# A nanobody against a polysaccharide pyruvyl transferase domain protein

The surface this nanobody covers is a helical face of aromatic and charged side chains, flanked by loops. It belongs to a polysaccharide pyruvyl transferase domain-containing protein from Candidatus Roizmanbacteria. All structures and binding effects here come from computation rather than measurement.

Target sequence: MKIFVFGNAILQEDSQPVNMMPALKKKYPTIEFVHSDPTDEWWNGQESPLIIDTVMGLRSVKVFSSLDSFEDPNVRITPHDYDLFMDLSFLLKLKKIHSFMLIGLPQQGDYSKIFEEICTSIDSIVVQSSV

Starting nanobody: QVQLVESGGGLVQAGGSLRLSCAASGFTIDIAMVHWYRQAPGKEREWVAAINVSRDKTHYADSVKGRFTISRDNAKNTVYLQMNSLKPEDTAVYYCNVDRFDSSLKLLDYWGQGTQVTVSS

Backbone model:
Amino acid sequence: MKIFVFGNAILQEDSQPVNMMPALKKKYPTIEFVHSDPTDEWWNGQESPLIIDTVMGLRSVKVFSSLDSFEDPNVRITPHDYDLFMDLSFLLKLKKIHSFMLIGLPQQGDYSKIFEEICTSIDSIVVQSSV
Amino acid sequence: QVQLVESGGGLVQAGGSLRLSCAASGFTIDIAMVHWYRQAPGKEREWVAAINVSRDKTHYADSVKGRFTISRDNAKNTVYLQMNSLKPEDTAVYYCNVDRFDSSLKLLDYWGQGTQVTVSS
């Protein structure tokens, strides 16, 4: 099972998903966490990719499973997120993927709380996909 | 008013070349994903190529890789499809299609009217 992690360790506003990867790998040794960039073919044949990325305007971790779920007035697209959303739109339109799940992280907040929320989201998604 | 106008189609012999244009008005293409589709008589519309304009990232269907090149000119608000080594099976109406997000993060999907390409053997 793969989870695609977007972000840039150098850009502070976009670094939180990447900074949490070591702890996530330790907690989920059977999950492959892949640091990804929209400039690549990052989904690499996955039909229903699971993604972790920072989403501006969030106060807590949220899961997004469709493009219209981003029509929240409190959520803001950054230039980086715009490229990912365009990739998701492209992949869905060409039926290269059937669906997606995006675990959106707030830009800032308590590390331990955010980490626990990510883990809760992963656990929930894994249970749903095994049913 | 949003408009997409394709041009540059015509009749060409096999092995020849054509350059299609998709000119946009009513919005700028610099933050859009621009697609080319084609539809031959009696067939379903098929995807041909795309460009993520802001990233200058291109994508091609296997049937056209190495023969077709998609490009853009932001100053002219236009995307091009250079079609080389044309084959009779490339005969179709070619459509420009644009995807972009508006300020409310709604995905907007626009289509042109199409331009006919005919490749004679």

Numbering runs sequentially along each chain, not by an antibody scheme. At the start, the binder's CDR1 and CDR2 cover the target's Y82, D83, M86 and F90, while CDR3 stretches from the target's K93 to its F70 and I77. Each variant is made from, and compared with, the working design, meaning the best so far.

## The helical face around F90 and K93

If H35W+A50M is introduced, binding is predicted to weaken sharply. The binder's H35 (CDR1) and A50 (CDR2) both lie against the target's F90, and H35 also meets K93. The variant has no reliable pose. Two larger side chains may crowd this spot, but their effects cannot be separated.

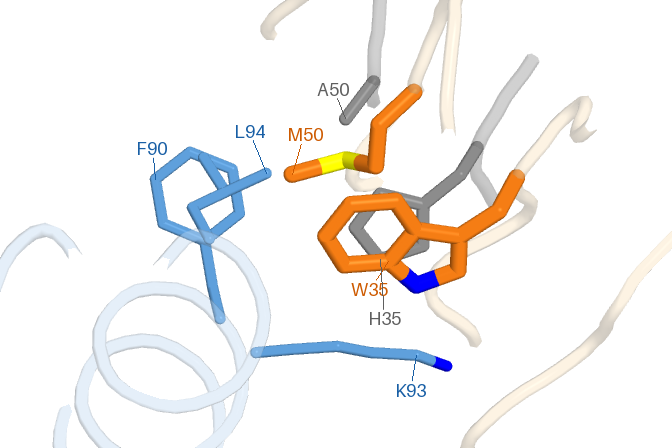
H35W+A50M near the target's F90, K93 and L94, with old side chains in gray, new ones in orange and target residues in blue. The close-ups each come from a single predicted structure, whose polar contacts are dashed; the discussion ignores those that don't recur across predictions.

Once I31L+D99I is introduced, the modelled interaction becomes much weaker. I31 in CDR1 rests on the target's Y82 and hydrogen-bonds to it through the backbone, while D99 in CDR3 forms a salt bridge with the target's K93. Isoleucine cannot pair with that charge, a plausible cost, but there is no dependable pose to check.

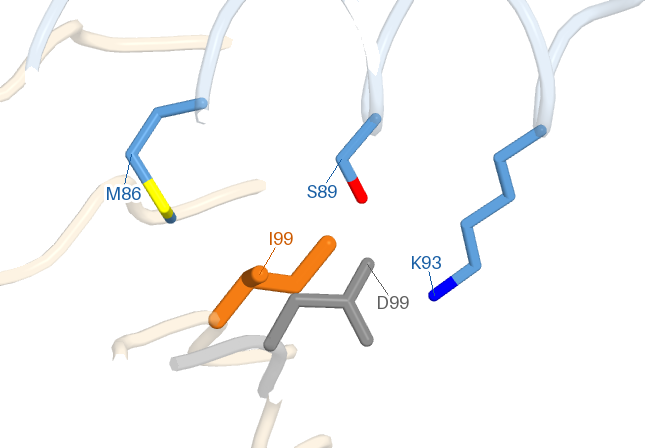
D99I beside the target's M86, S89 and K93.

A50P appears to impair predicted binding severely. Alanine sits against the target's F90, and with proline the complex has no convincing placement. Proline lacks a backbone NH and may distort the strand entering CDR2. The starting sequence remains the working design.

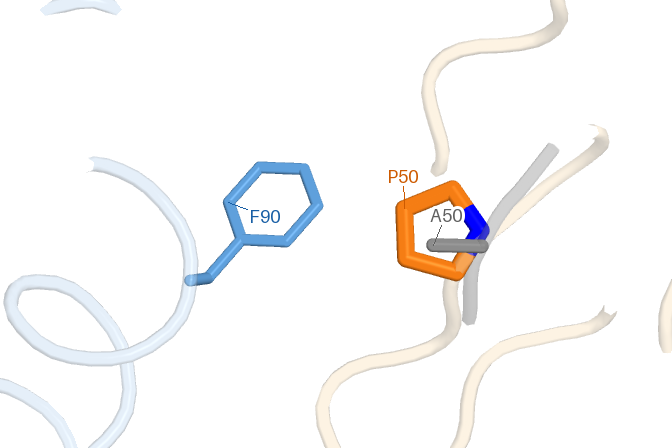
A50P next to the target's F90.

## The acidic patch and the loop from E71 to I77

If N52R+L105G is introduced, binding is expected to improve. N52 in CDR2 only grazes the target's D83 and M86, whereas arginine is long enough to form a salt bridge with the first and lie along the second. In CDR3, glycine gives up most of leucine's contact with the target's F70 and I77, while the binder's F101 now reaches F70. The new charge pair is a likely contributor, though neither swap is tested alone. Both enter the working design.

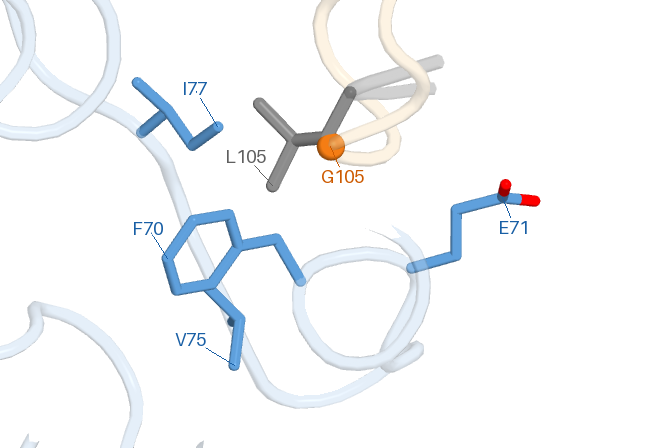
L105G near the target's F70, E71, V75 and I77.

Once R55K+F101I+G105Q is introduced, the predicted interaction weakens greatly. In CDR2, lysine keeps the salt bridge to the target's D83 but leaves T39. In CDR3, isoleucine touches the target's I77 but loses phenylalanine's contacts with F70 and S89 and its backbone hydrogen bond to Y82. Glutamine adds hydrogen bonds to the target's backbone at F70, V75 and I77, which apparently cannot make up the losses.

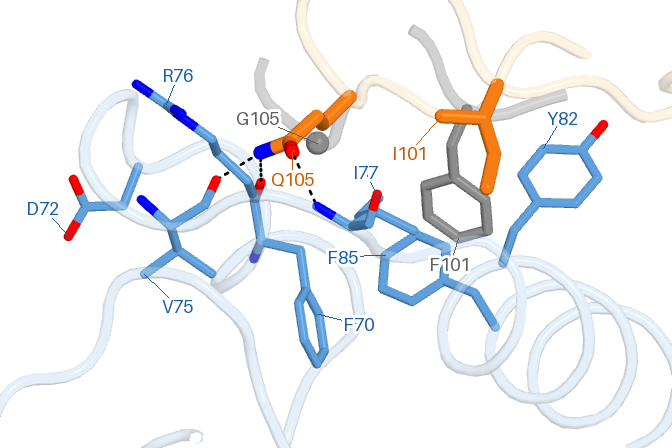
F101I+G105Q among the target's F70, V75, I77, Y82 and F85.

S54R+D102S+G105R appears to improve computed binding, and all three swaps are carried forward. Position 54 in CDR2 has no lasting contact before or after, and position 102 in CDR3 only brushes the target's I77. R105, however, lies against the target's F70, V75, I77 and F85, hydrogen-bonds to the backbone of M56, F70 and E71, and pairs with D72. The binder's S103 and S104 also gain backbone bonds to the target's I77 and D72. Arginine's long stem and charged tip suit this partly hydrophobic, partly acidic site, making it the likeliest contributor.

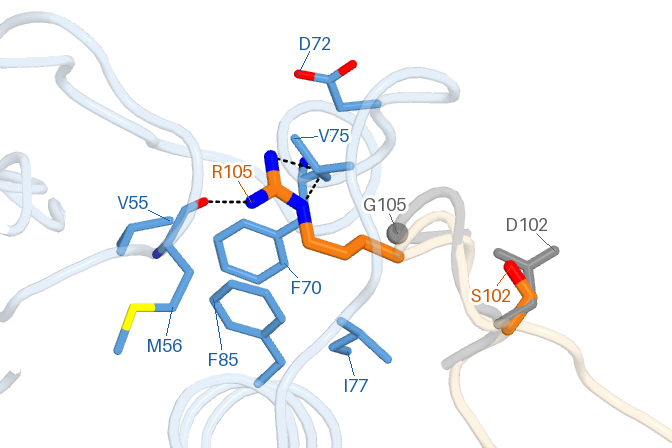
G105R+D102S with the target's M56, F70, D72, V75, I77 and F85.

If F101I+S103G is introduced, binding is predicted to weaken. Glycine preserves the backbone bond to the target's I77. Isoleucine again misses the target's F70 and S89 and the hydrogen bond to Y82, and the binder's R105 loses its bond to E71. The branched side chain probably fills this site less well than a ring, though glycine's flexibility could also matter.

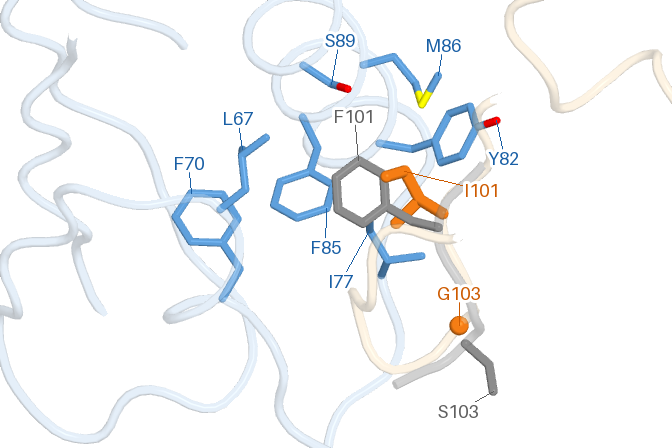
F101I+S103G near the target's F70, I77, Y82, F85 and S89.

Once S104D is introduced, the modelled interaction weakens. This CDR3 position keeps its backbone bond to the target's D72 and gains a salt bridge with R76. However, the binder's R105 loses its bond to the target's E71, and its R55 leaves T39. An acid so close to the target's E71 and D72 may cost more than the new pair returns.

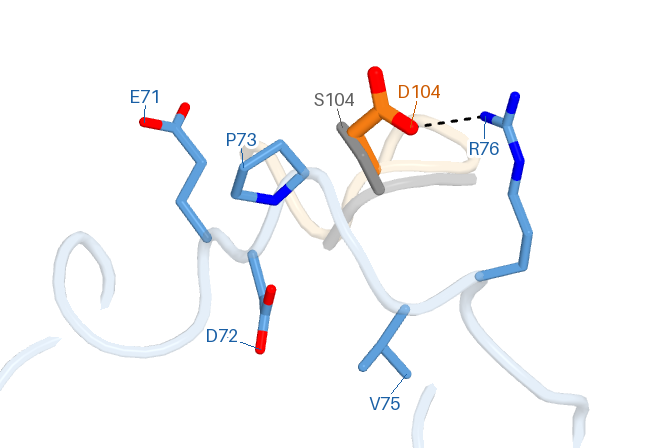
S104D beside the target's E71, D72 and R76.

R55L+S102R+S104M appears to impair predicted binding. Leucine still touches the target's T39 and D83 but cannot keep R55's salt bridges to D83 and D87. R102 finds no stable partner, and methionine trades serine's backbone bond to the target's D72 for contact with I77 and Y82. The binder's F101 also slips off F70 and S89. The added nonpolar contact seems a poor exchange for the polar bonds.

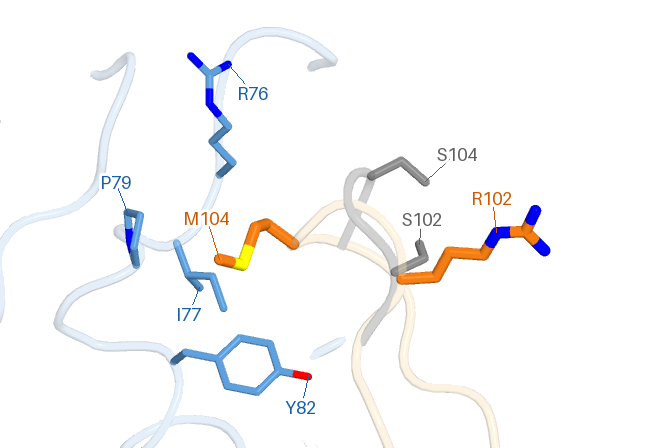
S104M+S102R near the target's R76, I77, P79 and Y82, with the old binder overlaid on the new pose.

If R52S+R105G is introduced, binding is expected to weaken greatly. Serine is too short to keep the contacts with the target's D83 and M86, and glycine gives up arginine's network around F70 and D72. The backbone bonds from the binder's S103 and S104 disappear too, as does R55's salt bridge to D83. This suggests that the two arginines, taken together, support their neighbors' contacts as well as their own.

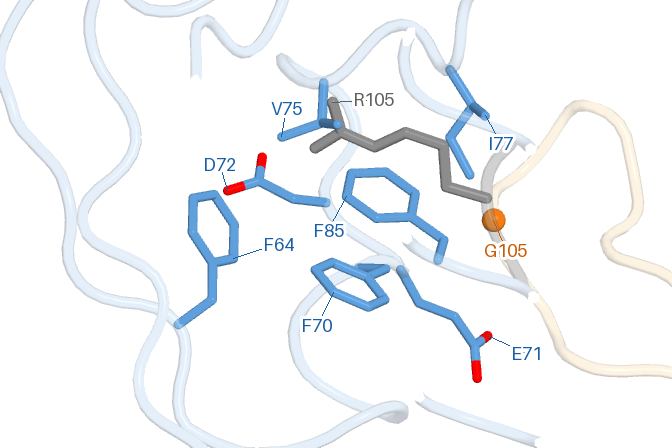
R105G near the target's F70, E71, D72, I77 and F85.

Once R55H+R105K is introduced, the predicted interaction stays about the same, so the working design is unchanged. Histidine replaces the salt bridges with a hydrogen bond to the target's D83. Lysine still lies on the target's F70 and I77 and bonds to the backbone of F70, D72 and V75. The binder's S103 and S104 lose their backbone bonds, but its K57 gains bonds to the target's P38 and D40, which may compensate.

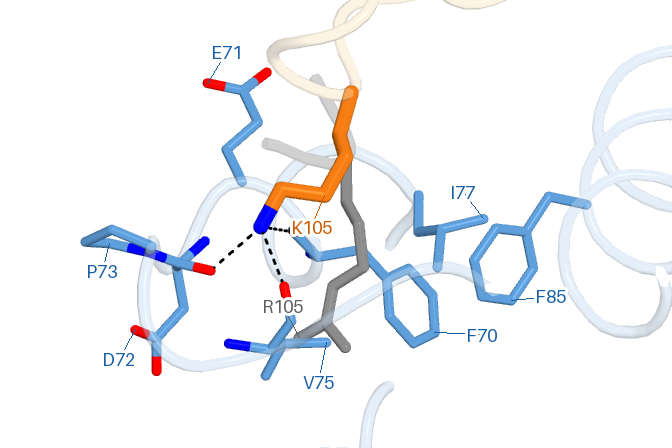
R105K among the target's F70, E71, D72, V75 and I77.

## CDR3 along the helix

D99Y appears to impair computed binding. Tyrosine lies against the target's S89 and K93 and hydrogen-bonds to the lysine, but aspartate's salt bridge is gone. The one between the binder's D109 and K93 goes too. With the earlier D99I variant, this suggests that K93 prefers an acidic partner to a bulky neutral one.

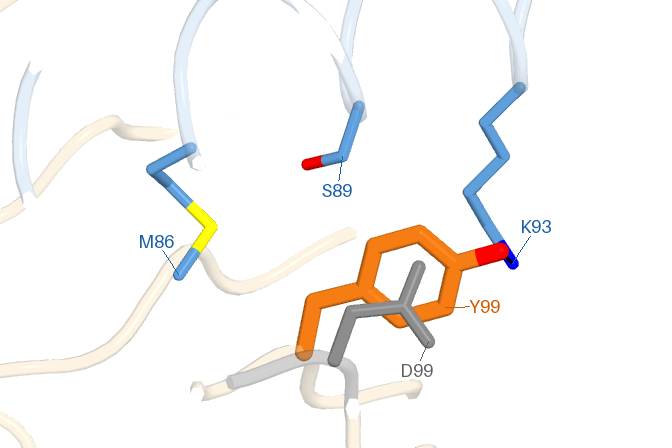
D99Y beside the target's M86, S89 and K93.

If F101L+S102G+S103F is introduced, binding is predicted to weaken. Leucine keeps the target's I77, Y82 and F85 but loses F70, M86, S89 and the hydrogen bond to Y82. G102, like serine, hardly meets the target, while F103 loses the backbone bond to I77 and only skims R76. The new ring seemingly finds no site to make up for the one vacated.

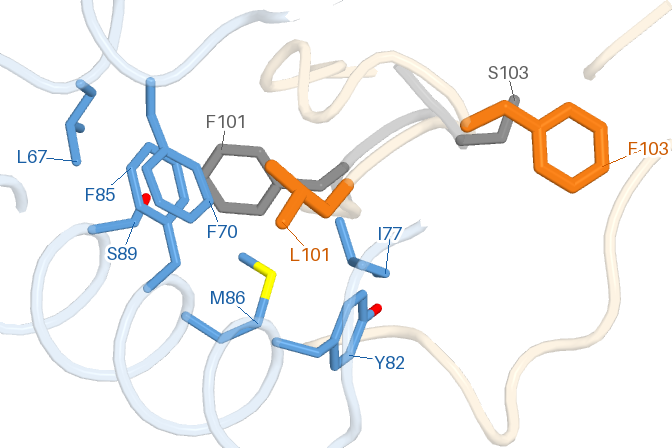
F101L+S103F near the target's F70, I77, Y82, F85 and M86.

## The contacts around M86 and D83

Once M33T is introduced, the modelled interaction strengthens, and the swap joins the working design. Methionine in CDR1 touches the target's M86 and F90, while threonine keeps only F90. The binder's R52 moves from D83 and M86 onto F90, R55 loses its salt bridge to D83, and R105 gains one to the target's D81. A smaller residue may give R52 room to settle, although this mix of gains and losses does not fully explain the result.

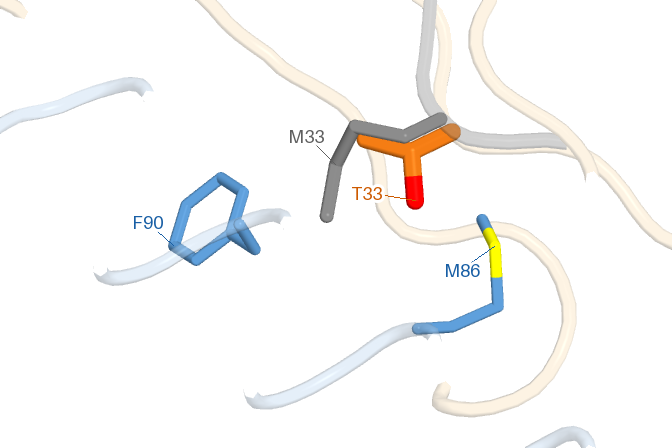
M33T next to the target's M86 and F90.

T33Y appears to impair predicted binding. Tyrosine restores contact with the target's M86, and the binder's R55 returns to D83. But R52 leaves F90, and the R55 and R105 salt bridges to the target's D87 and D81 break. As with methionine, bulk here seems to keep the arginines from a better arrangement.

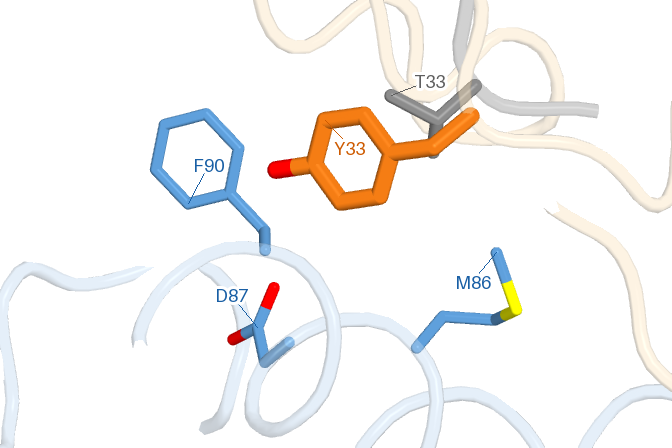
T33Y beside the target's M86, D87 and F90.

If R54Q+F101L+D109G is introduced, binding is expected to weaken sharply. In the working design, R54 now lies on the target's Y82 and pairs with D83, both of which glutamine scarcely reaches. Leucine loses the target's F70 and S89 and the hydrogen bond to Y82, and glycine in CDR3 removes a salt bridge to K93. The binder shifts position, and no single swap can be held responsible.

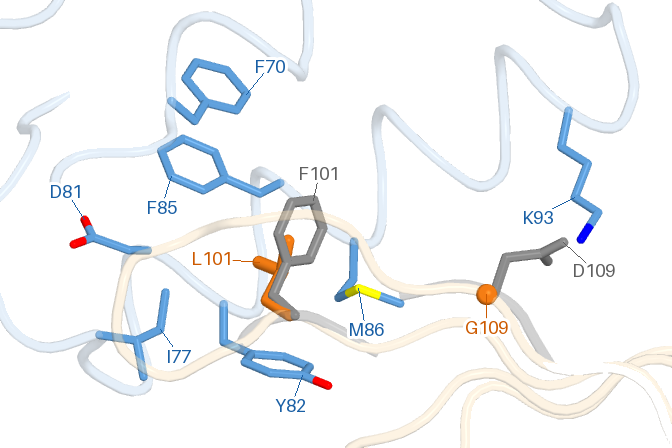
F101L+D109G with the target's F70, Y82, F85, M86 and K93.

## What this surface asks of a binder

The best design overall carries M33T+N52R+S54R+D102S+L105R. It has a confidently modelled interface and is predicted to bind far better than the start.

Final sequence: QVQLVESGGGLVQAGGSLRLSCAASGFTIDIATVHWYRQAPGKEREWVAAIRVRRDKTHYADSVKGRFTISRDNAKNTVYLQMNSLKPEDTAVYYCNVDRFSSSRKLLDYWGQGTQVTVSS

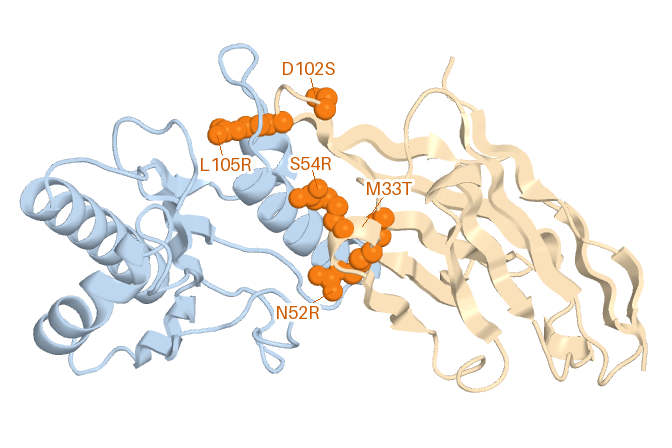
The whole final complex, with the target in pale blue, the binder in pale orange and the side chains that differ from the start as orange spheres.

The predictions favor complementary charges around an aromatic center. The binder's arginines at 52, 54 and 55 face the target's D83 and D87, and its aspartates at 99 and 109 pair with K93. Phenylalanine at binder position 101 spans the target's F70, Y82, F85, M86 and S89. Every variant with an aliphatic residue there fares worse, though always alongside other swaps.

Binder position 105 suits a long, basic side chain that can lie on the target's F70 and I77 and bond to the loop backbone. Lysine appears tolerable there, at least when paired with histidine at 55. Serines at 103 and 104 support backbone bonds to the same loop, and a small threonine at 33 is preferred beside the target's F90.

The predictions disfavor bulk at binder position 33, enlarging 35 and 50 together, proline at 50, an acid at 104 and a neutral residue at 99. They also warn against adding a contact at the expense of neighboring ones.